The binder covered an exposed β-strand of its target, a bacterial acyl-CoA thioesterase, together with the adjoining loop and one face of a nearby helix. All structures and binding effects described here were computed, and none was measured.

Target sequence: MGKFYEYKTIVTIADTNLYHHMDFRNYFDLQGIVRGLWVKDAVVNGIDSMMNSIFLITKSAHCDFIKDFYLFDEILVRMQIKNIKHVSTEIVFHYFHNQTMELHAKGYQKIVFADRNHKICRIPENFKKAGMEFLMDP

Starting binder sequence: HDDDDDVRVSIHIEFDPANLRIVAVTVTVTVHRGRRRVEVELELDDGSRITRVAPDVRGSFTFTINLPPPQLNVLVSVRIEPAN

In silico complex, binder last:
Amino acid sequence: MGKFYEYKTIVTIADTNLYHHMDFRNYFDLQGIVRGLWVKDAVVNGIDSMMNSIFLITKSAHCDFIKDFYLFDEILVRMQIKNIKHVSTEIVFHYFHNQTMELHAKGYQKIVFADRNHKICRIPENFKKAGMEFLMDP
Amino acid sequence: HDDDDDVRVSIHIEFDPANLRIVAVTVTVTVHRGRRRVEVELELDDGSRITRVAPDVRGSFTFTINLPPPQLNVLVSVRIEPAN
Repeated sequence: MGKFYEYKTIVTIADTNLYHHMDFRNYFDLQGIVRGLWVKDAVVNGIDSMMNSIFLITKSAHCDFIKDFYLFDEILVRMQIKNIKHVSTEIVFHYFHNQTMELHAKGYQKIVFADRNHKICRIPENFKKAGMEFLMDP
Repeated sequence: HDDDDDVRVSIHIEFDPANLRIVAVTVTVTVHRGRRRVEVELELDDGSRITRVAPDVRGSFTFTINLPPPQLNVLVSVRIEPAN
């Protein structure tokens, strides 16, 4: 098992609906936030690549909801990489209650890489190297 | 609480890679014990709503909702109640 990337946040009023639990949309928003921060922190020149030459395109996003988060709960989101292919990879997210370490949700994305002309392309070497370091099942 | 173990919800979103808009939403509800009434509601970009109701679910039930036209945002609500 490789490294995993972690992000902590708190459920705010803006994250909840009329029933004071976290809206399903916010789980998917967290996937985007954590993925972006992973590129910034873990991929050598990753942000520069995304600004100039490469796009990470979300093909699908998935979340299994096990237990609700409620207003002011602390969430630990853990990200790992799965299934590195030639042009695509999969990303796994685990949403833990930060204090109990109980798993409340499990997220999943399929992504493809595209060049500046929006054509599907091979995973760039910097992304592949970082992906291998965070691979859930090497 | 113990009742969370009886039901599992999954949401899956498919995107059009050309424009990053949502083209389908799939909601799966799995009922491990008892019977449940399941209501799924999607609120679309224009504020309109699509609602699906399964009044008496035992085991797994899946709603797949294709979205022409593709949507920028979809708000998903799932309500699960004991069945009558």

In the starting model, the binder's first strand paired with the target strand, with Val9, Ile11, Ile13 and Phe15 making backbone hydrogen bonds to target Phe65, Cys63, Ala61 and Lys59, respectively. Binder Ile11 and Ile13 also reached the helix, which presented Phe24 and Phe28. Each variant carried substitutions in the binder and was compared with the baseline, the best design up to that point.

I13L+E14Y was predicted to be strongly deleterious. Leu13 kept the packing on target Phe28 and the backbone bond to Ala61, while Tyr14, like the glutamate before it, only grazed target Lys59. Removing a negative charge near that lysine may have been costly, but the largely unchanged contacts did not explain so large an effect.

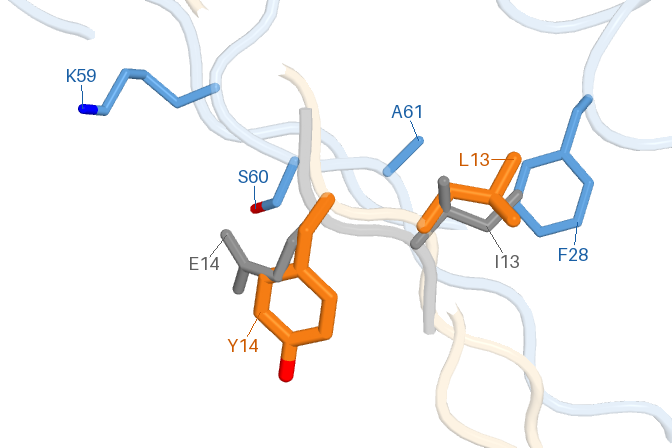
I13L+E14Y beside target Phe28, Lys59, Ser60 and Ala61, with old side chains in gray, new ones in orange and target residues in blue. Throughout, dashed lines are the polar contacts of just the one model drawn; the discussion ignores those that don't recur across predictions.

D3L+V9I was predicted to be beneficial. Binder Asp3 had made no stable contact, whereas Leu3 lay against target Phe65, Ile66, Lys67 and Asp68. Ile9 preserved the valine's interactions with target Phe65 and, being one carbon larger, also reached Phe24. Burial of more nonpolar surface was a plausible cause, although the two contributions could not be separated. Both substitutions entered the baseline.

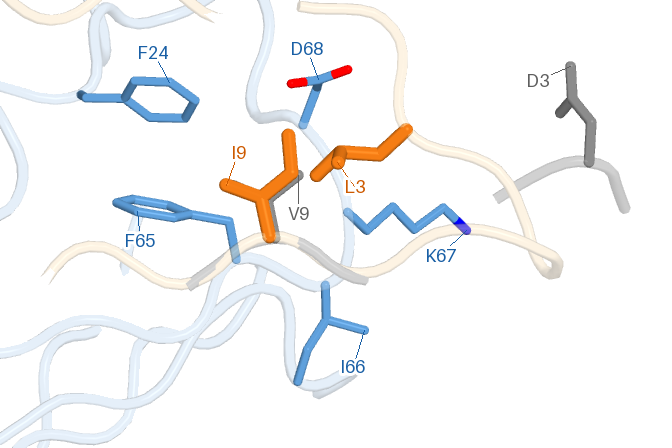
D3L+V9I with target Phe24, Phe65, Ile66, Lys67 and Asp68.

The prediction for H1Y+S10Q was deleterious. Binder His1 had rested on target Phe24 and hydrogen-bonded to Asp68, and Tyr1 did neither. Gln10 stayed against target Asp64 and added a hydrogen bond to His62, while binder Arg8 gained a salt bridge to Asp64. These new polar interactions apparently did not offset the lost terminal contacts or a poorer fit of the longer side chain at position 10.

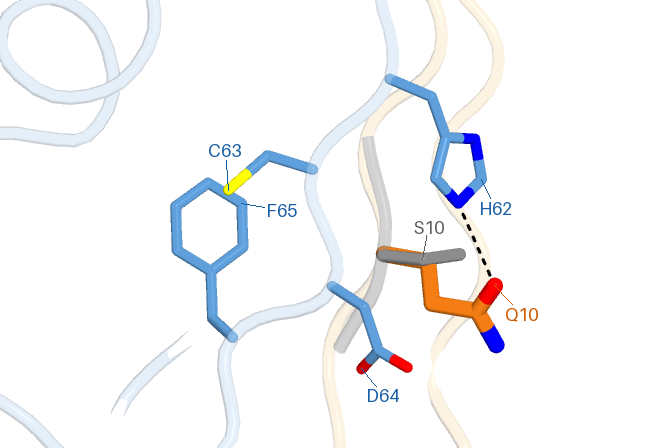
S10Q with target His62, Cys63, Asp64 and Phe65.

R8Q+I9F was also predicted to be deleterious. Binder Arg8 had packed against target Ile66, which the shorter Gln8 hardly reached. Phe9 retained the isoleucine's contacts with target Phe24 and Phe65. The visible loss was thus at position 8, where the substitution also removed a positive charge near target Asp64 and Asp68, but a cost from the bulkier Phe9 could not be excluded.

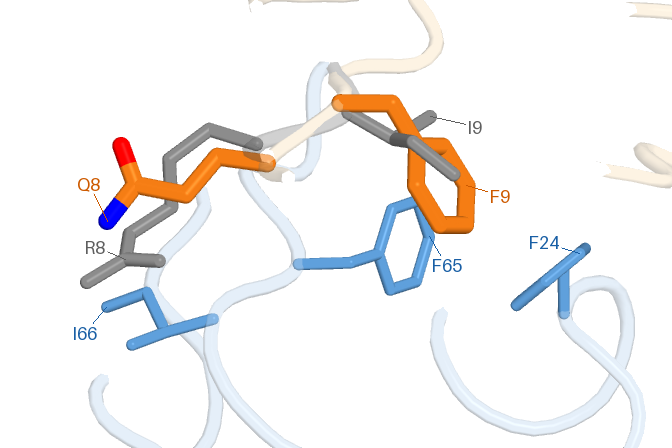
R8Q+I9F with target Phe24, Phe65 and Ile66.

For I11S+L75F, the predicted effect was strongly deleterious, and the binder could no longer be placed reliably. Binder Ile11 had sat among target Phe24, Phe28 and Phe65, whereas Leu75 had only brushed Arg25. A small, polar serine would leave that aromatic cluster poorly filled, making I11S the likelier cause, though it was not tested alone.

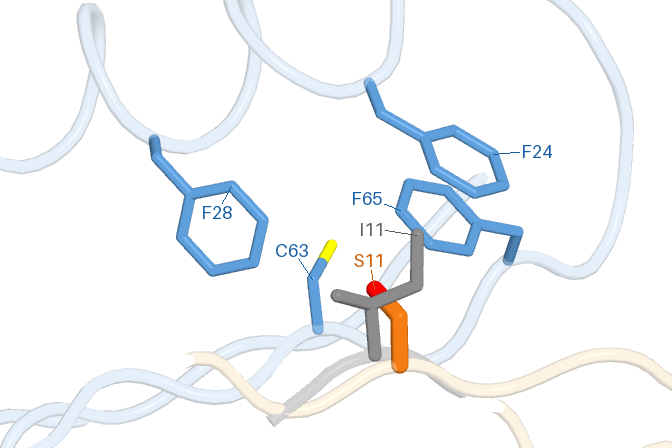
I11S with target Phe24, Phe28, Cys63 and Phe65.

I13V+F15V was predicted to be highly deleterious. Both valines kept their backbone bonds to the target strand, but Val13 fell short of target Phe28, and Val15 touched only Lys59 where the phenylalanine had also covered Thr58 and Ser60. This suggested that strand pairing needed the support of side chains large enough to pack across the target.

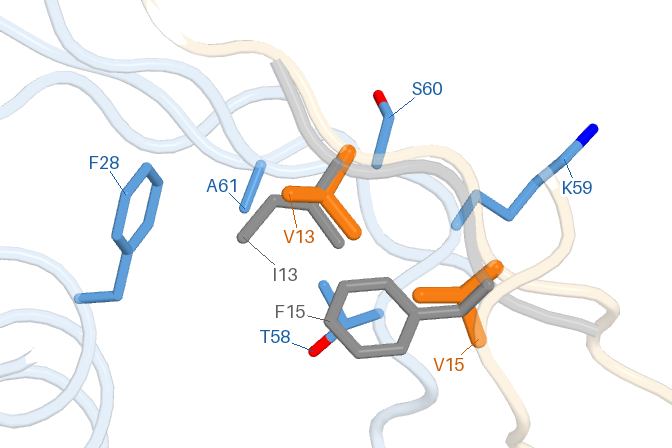
I13V+F15V with target Phe28, Thr58, Lys59, Ser60 and Ala61.

D2N+I13L was predicted to be neutral, and the baseline was kept. Asn2 removed a negative charge close to target Asp68 but formed no lasting contact. Leu13 again reproduced the isoleucine's interactions with target Phe28 and Ala61. Unless the two substitutions offset each other, leucine was tolerated here, which pointed to E14Y, or its combination with I13L, as the source of the earlier loss.

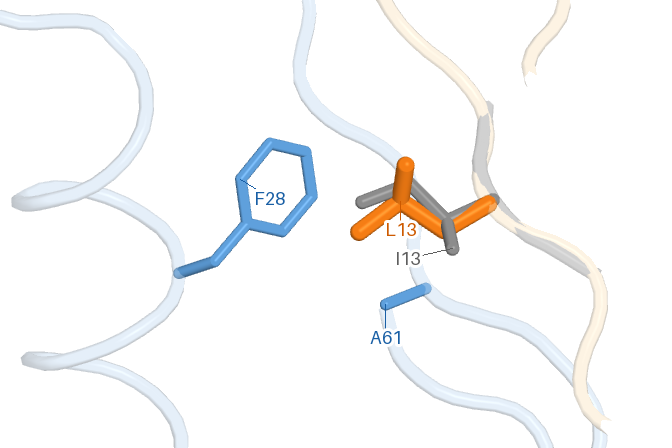
I13L with target Phe28 and Ala61.

A strongly deleterious effect was predicted for H1Q+I11T, which yielded no trustworthy binding arrangement. The substitutions replaced binder His1, which had contacted target Phe24 and Asp68, and Ile11 in the aromatic cluster. Threonine is β-branched like isoleucine, but smaller and polar. The resemblance to the serine variant supported a need for nonpolar bulk at position 11, although H1Q may have contributed.

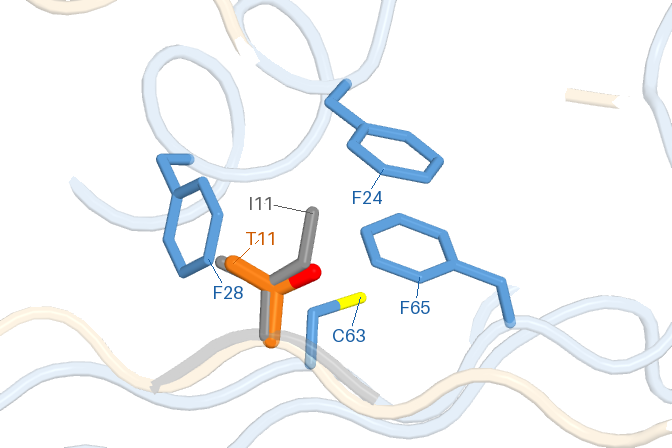
I11T with target Phe24, Phe28, Cys63 and Phe65.

L3Y+E14D came out as neutral in the prediction. Tyr3 gave up the leucine's packing along target residues 65 to 68, and Asp14 stayed at the fringe of target Lys59 and Ser60 with its negative charge preserved. The Leu3 contacts therefore seemed less important than their extent implied, raising the possibility that V9I had supplied much of the earlier gain.

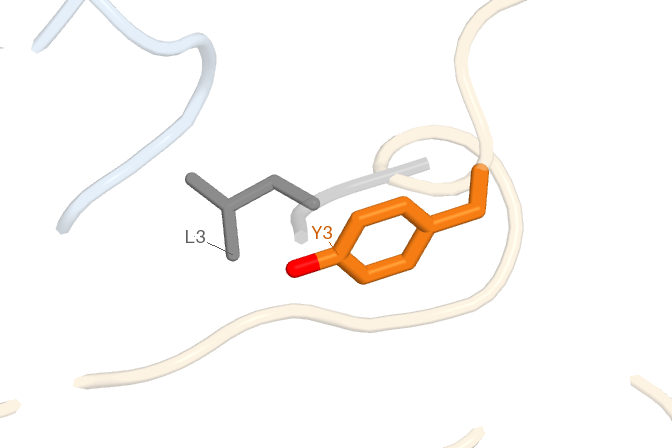
L3Y, with the old binder laid onto the new pose and no target residue close enough to be drawn.

P17L+L20G was predicted to be beneficial. Binder Pro17 had made only glancing contact with target Ile57, whereas Leu17 packed on both Ile57 and Lys59. Gly20 lost the marginal contact of Leu20 with Ile57. Leu17 probably extended the nonpolar interface along the strand, since lysine's aliphatic stem can also serve as a packing surface, but altered backbone flexibility from either substitution could have helped. Both were carried forward into the baseline.

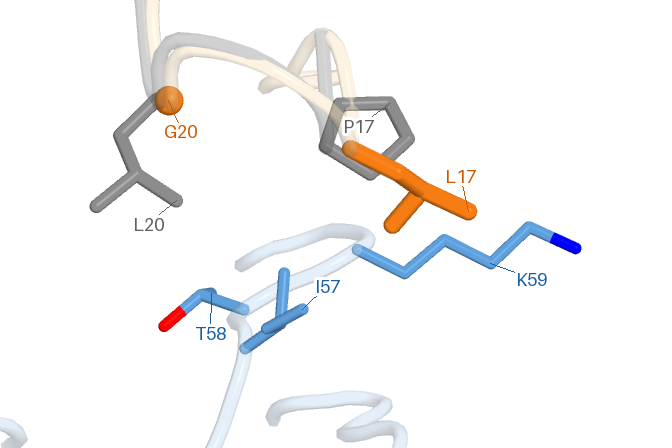
P17L+L20G with target Ile57, Thr58 and Lys59.

The predicted effect of H1N+L3V was neutral. In the new baseline, binder His1 lay against target His21 and formed a backbone hydrogen bond with it, while Leu3 contacted Phe65, Lys67 and Asp68. Neither Asn1 nor Val3 engaged the target consistently. Losing these contacts at no evident cost suggested a loosely held N-terminus, and made S10Q the stronger suspect in H1Y+S10Q.

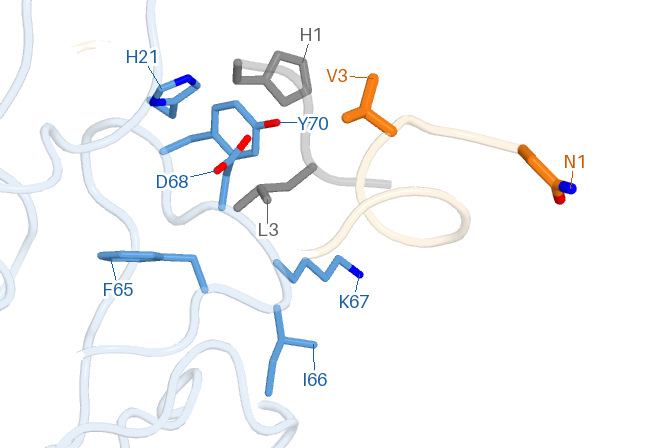
H1N+L3V with target His21, Phe65, Lys67, Asp68 and their neighbors.

D2P+D5P was likewise predicted to be neutral. Binder Asp2 had skimmed target His21, and Pro2 instead skimmed Asp68 and Tyr70; position 5 had no persistent partner in either design. Removing two charges and stiffening the loop appeared to matter little in a segment so lightly involved with the target.

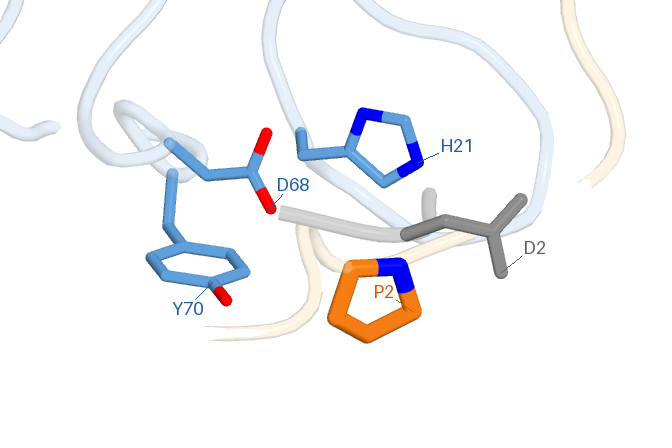
D2P with target His21, Asp68 and Tyr70, the old binder laid onto the new pose.

A18V+T64R gave a neutral prediction. Neither binder position held a contact before or after substitution, yet the binder shifted. Its Val7 gained packing on target Asp64, its Arg8 formed a backbone bond to Phe65, and its Asp4 came near the like charge of Asp64. Meanwhile, binder Ile9 and Val78 left target Phe24, and Phe15 left Ser60. These changes may have balanced, but the contacts did not reveal why the shift occurred.

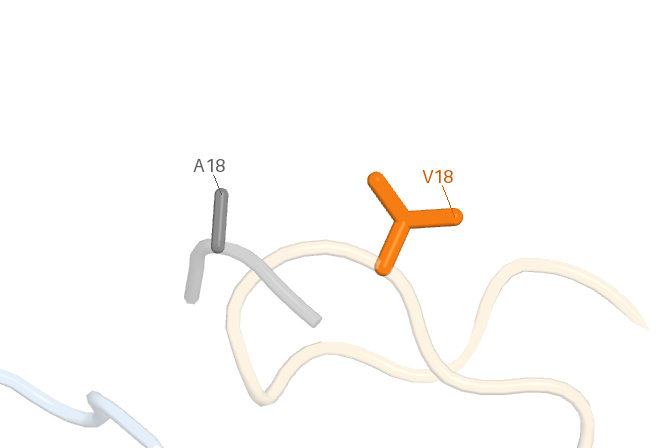
A18V, with the old binder laid onto the new pose and no target residue near enough to be drawn.

L3Y+V76I was predicted to be neutral as well. Tyr3 replaced the leucine's packing with a faint contact to target Asp68, and Ile76 remained as marginal to target Phe24 as the valine had been. Here, unlike at position 9, the extra carbon produced no new packing.

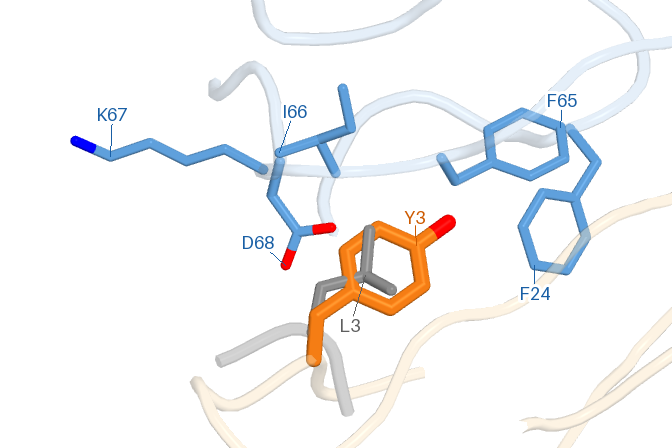
L3Y with target Phe24, Phe65, Ile66, Lys67 and Asp68.

The model predicted S10N+I13L to be deleterious. Leu13 once more kept its contacts with target Phe28 and Ala61. Asn10 added a hydrogen bond to target Asp64, but binder His12 lost its hydrogen bond to His62. Because I13L had appeared in a neutral variant, S10N was the more probable cause. As with glutamine, a larger amide at position 10 made a new hydrogen bond without improving the prediction.

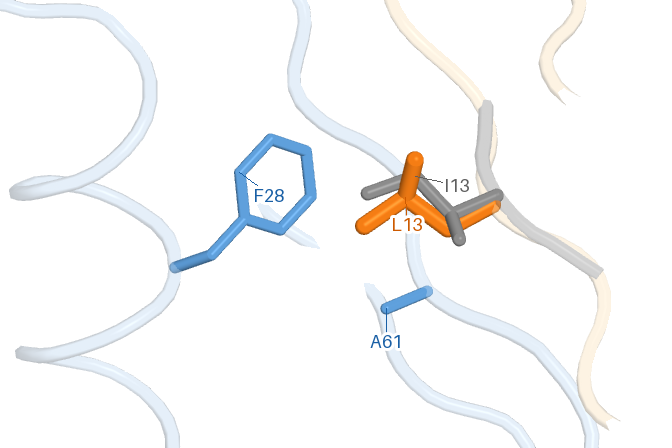
I13L with target Phe28 and Ala61.

I9V+F15Q was predicted to be deleterious. Returning to Val9 removed the packing on target Phe24. Gln15 kept the backbone bond to Lys59 and contact with Thr58, but lost the ring's packing on Lys59 and Ser60. Binder Glu14 gained a salt bridge to target Lys59, which seemed insufficient to replace the nonpolar contact lost at the two positions.

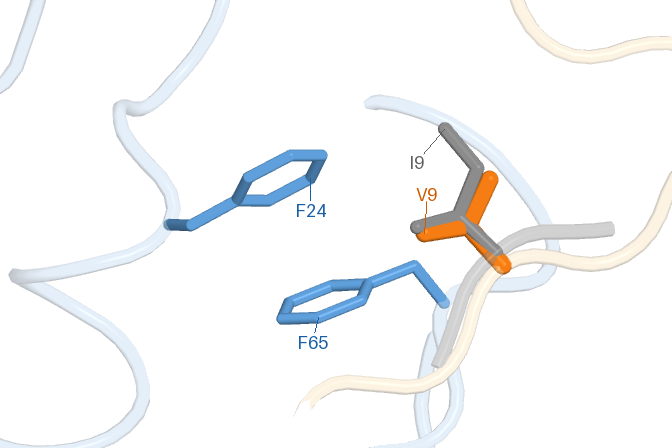
I9V with target Phe24 and Phe65.

For L3D+I9F, the predicted outcome was neutral. Asp3 abandoned the leucine's packing and only grazed target Ile66, Leu103 and Lys106, while Phe9 maintained contact with Phe24 and Phe65. The binder shifted, so that its Val7 met target Asp64 and its Arg8 formed a backbone bond to Phe65 and a salt bridge to Asp68; its Phe15 lost Ser60 and its Val78 lost Phe24. Phenylalanine thus seemed acceptable at position 9, which implicated R8Q in the earlier loss, although the baseline and pose differed.

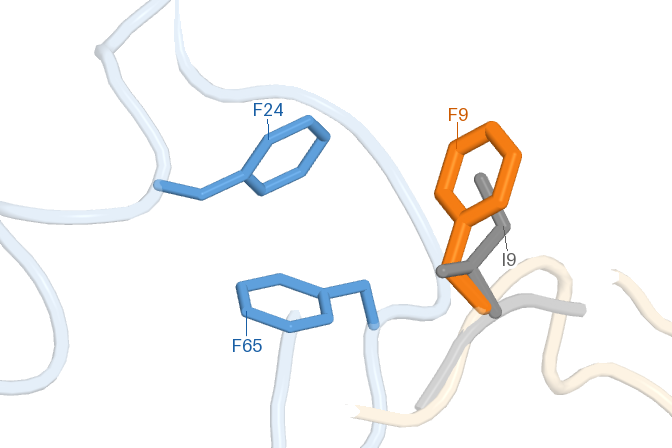
I9F with target Phe24 and Phe65.

The best design overall was the starting binder with D3L+V9I+P17L+L20G. Its interface was modelled with confidence, and it was predicted to be a large improvement on the start.

Final binder sequence: HDLDDDVRISIHIEFDLANGRIVAVTVTVTVHRGRRRVEVELELDDGSRITRVAPDVRGSFTFTINLPPPQLNVLVSVRIEPAN

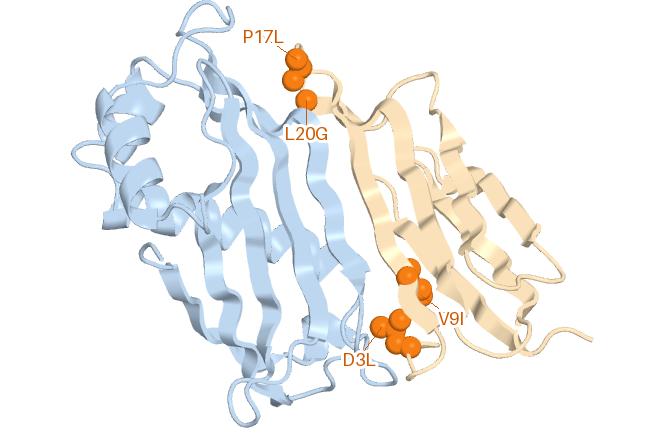
The final complex, with the target in pale blue, the binder in pale orange and side chains that differ from the start as orange spheres.

Taken together, the predictions favored a binder strand paired with target Lys59 through Phe65 and carrying substantial nonpolar side chains at alternate positions. Because substitutions came in pairs, the individual preferences remained inferences. Binder position 11 appeared the most sensitive, with isoleucine filling the cluster of target Phe24, Phe28 and Phe65. Position 9 favored a residue able to reach both Phe24 and Phe65, such as isoleucine, and position 13 one long enough to reach Phe28, with isoleucine the safer choice over leucine. Phe15 and Leu17, the latter accompanied by Gly20, covered the stretch from target Ile57 to Ser60.

Between these anchors, the predictions favored keeping binder Arg8 beside target Ile66, a small serine at position 10 opposite Asp64, His12 against His62, and an acidic residue at position 14 near Lys59. The N-terminal loop accepted varied side chains and appeared to contribute little. The predictions disfavored small polar residues at position 11, shrinking the side chains at positions 13 and 15, larger amides at position 10, and trading nonpolar packing for exposed hydrogen bonds or salt bridges.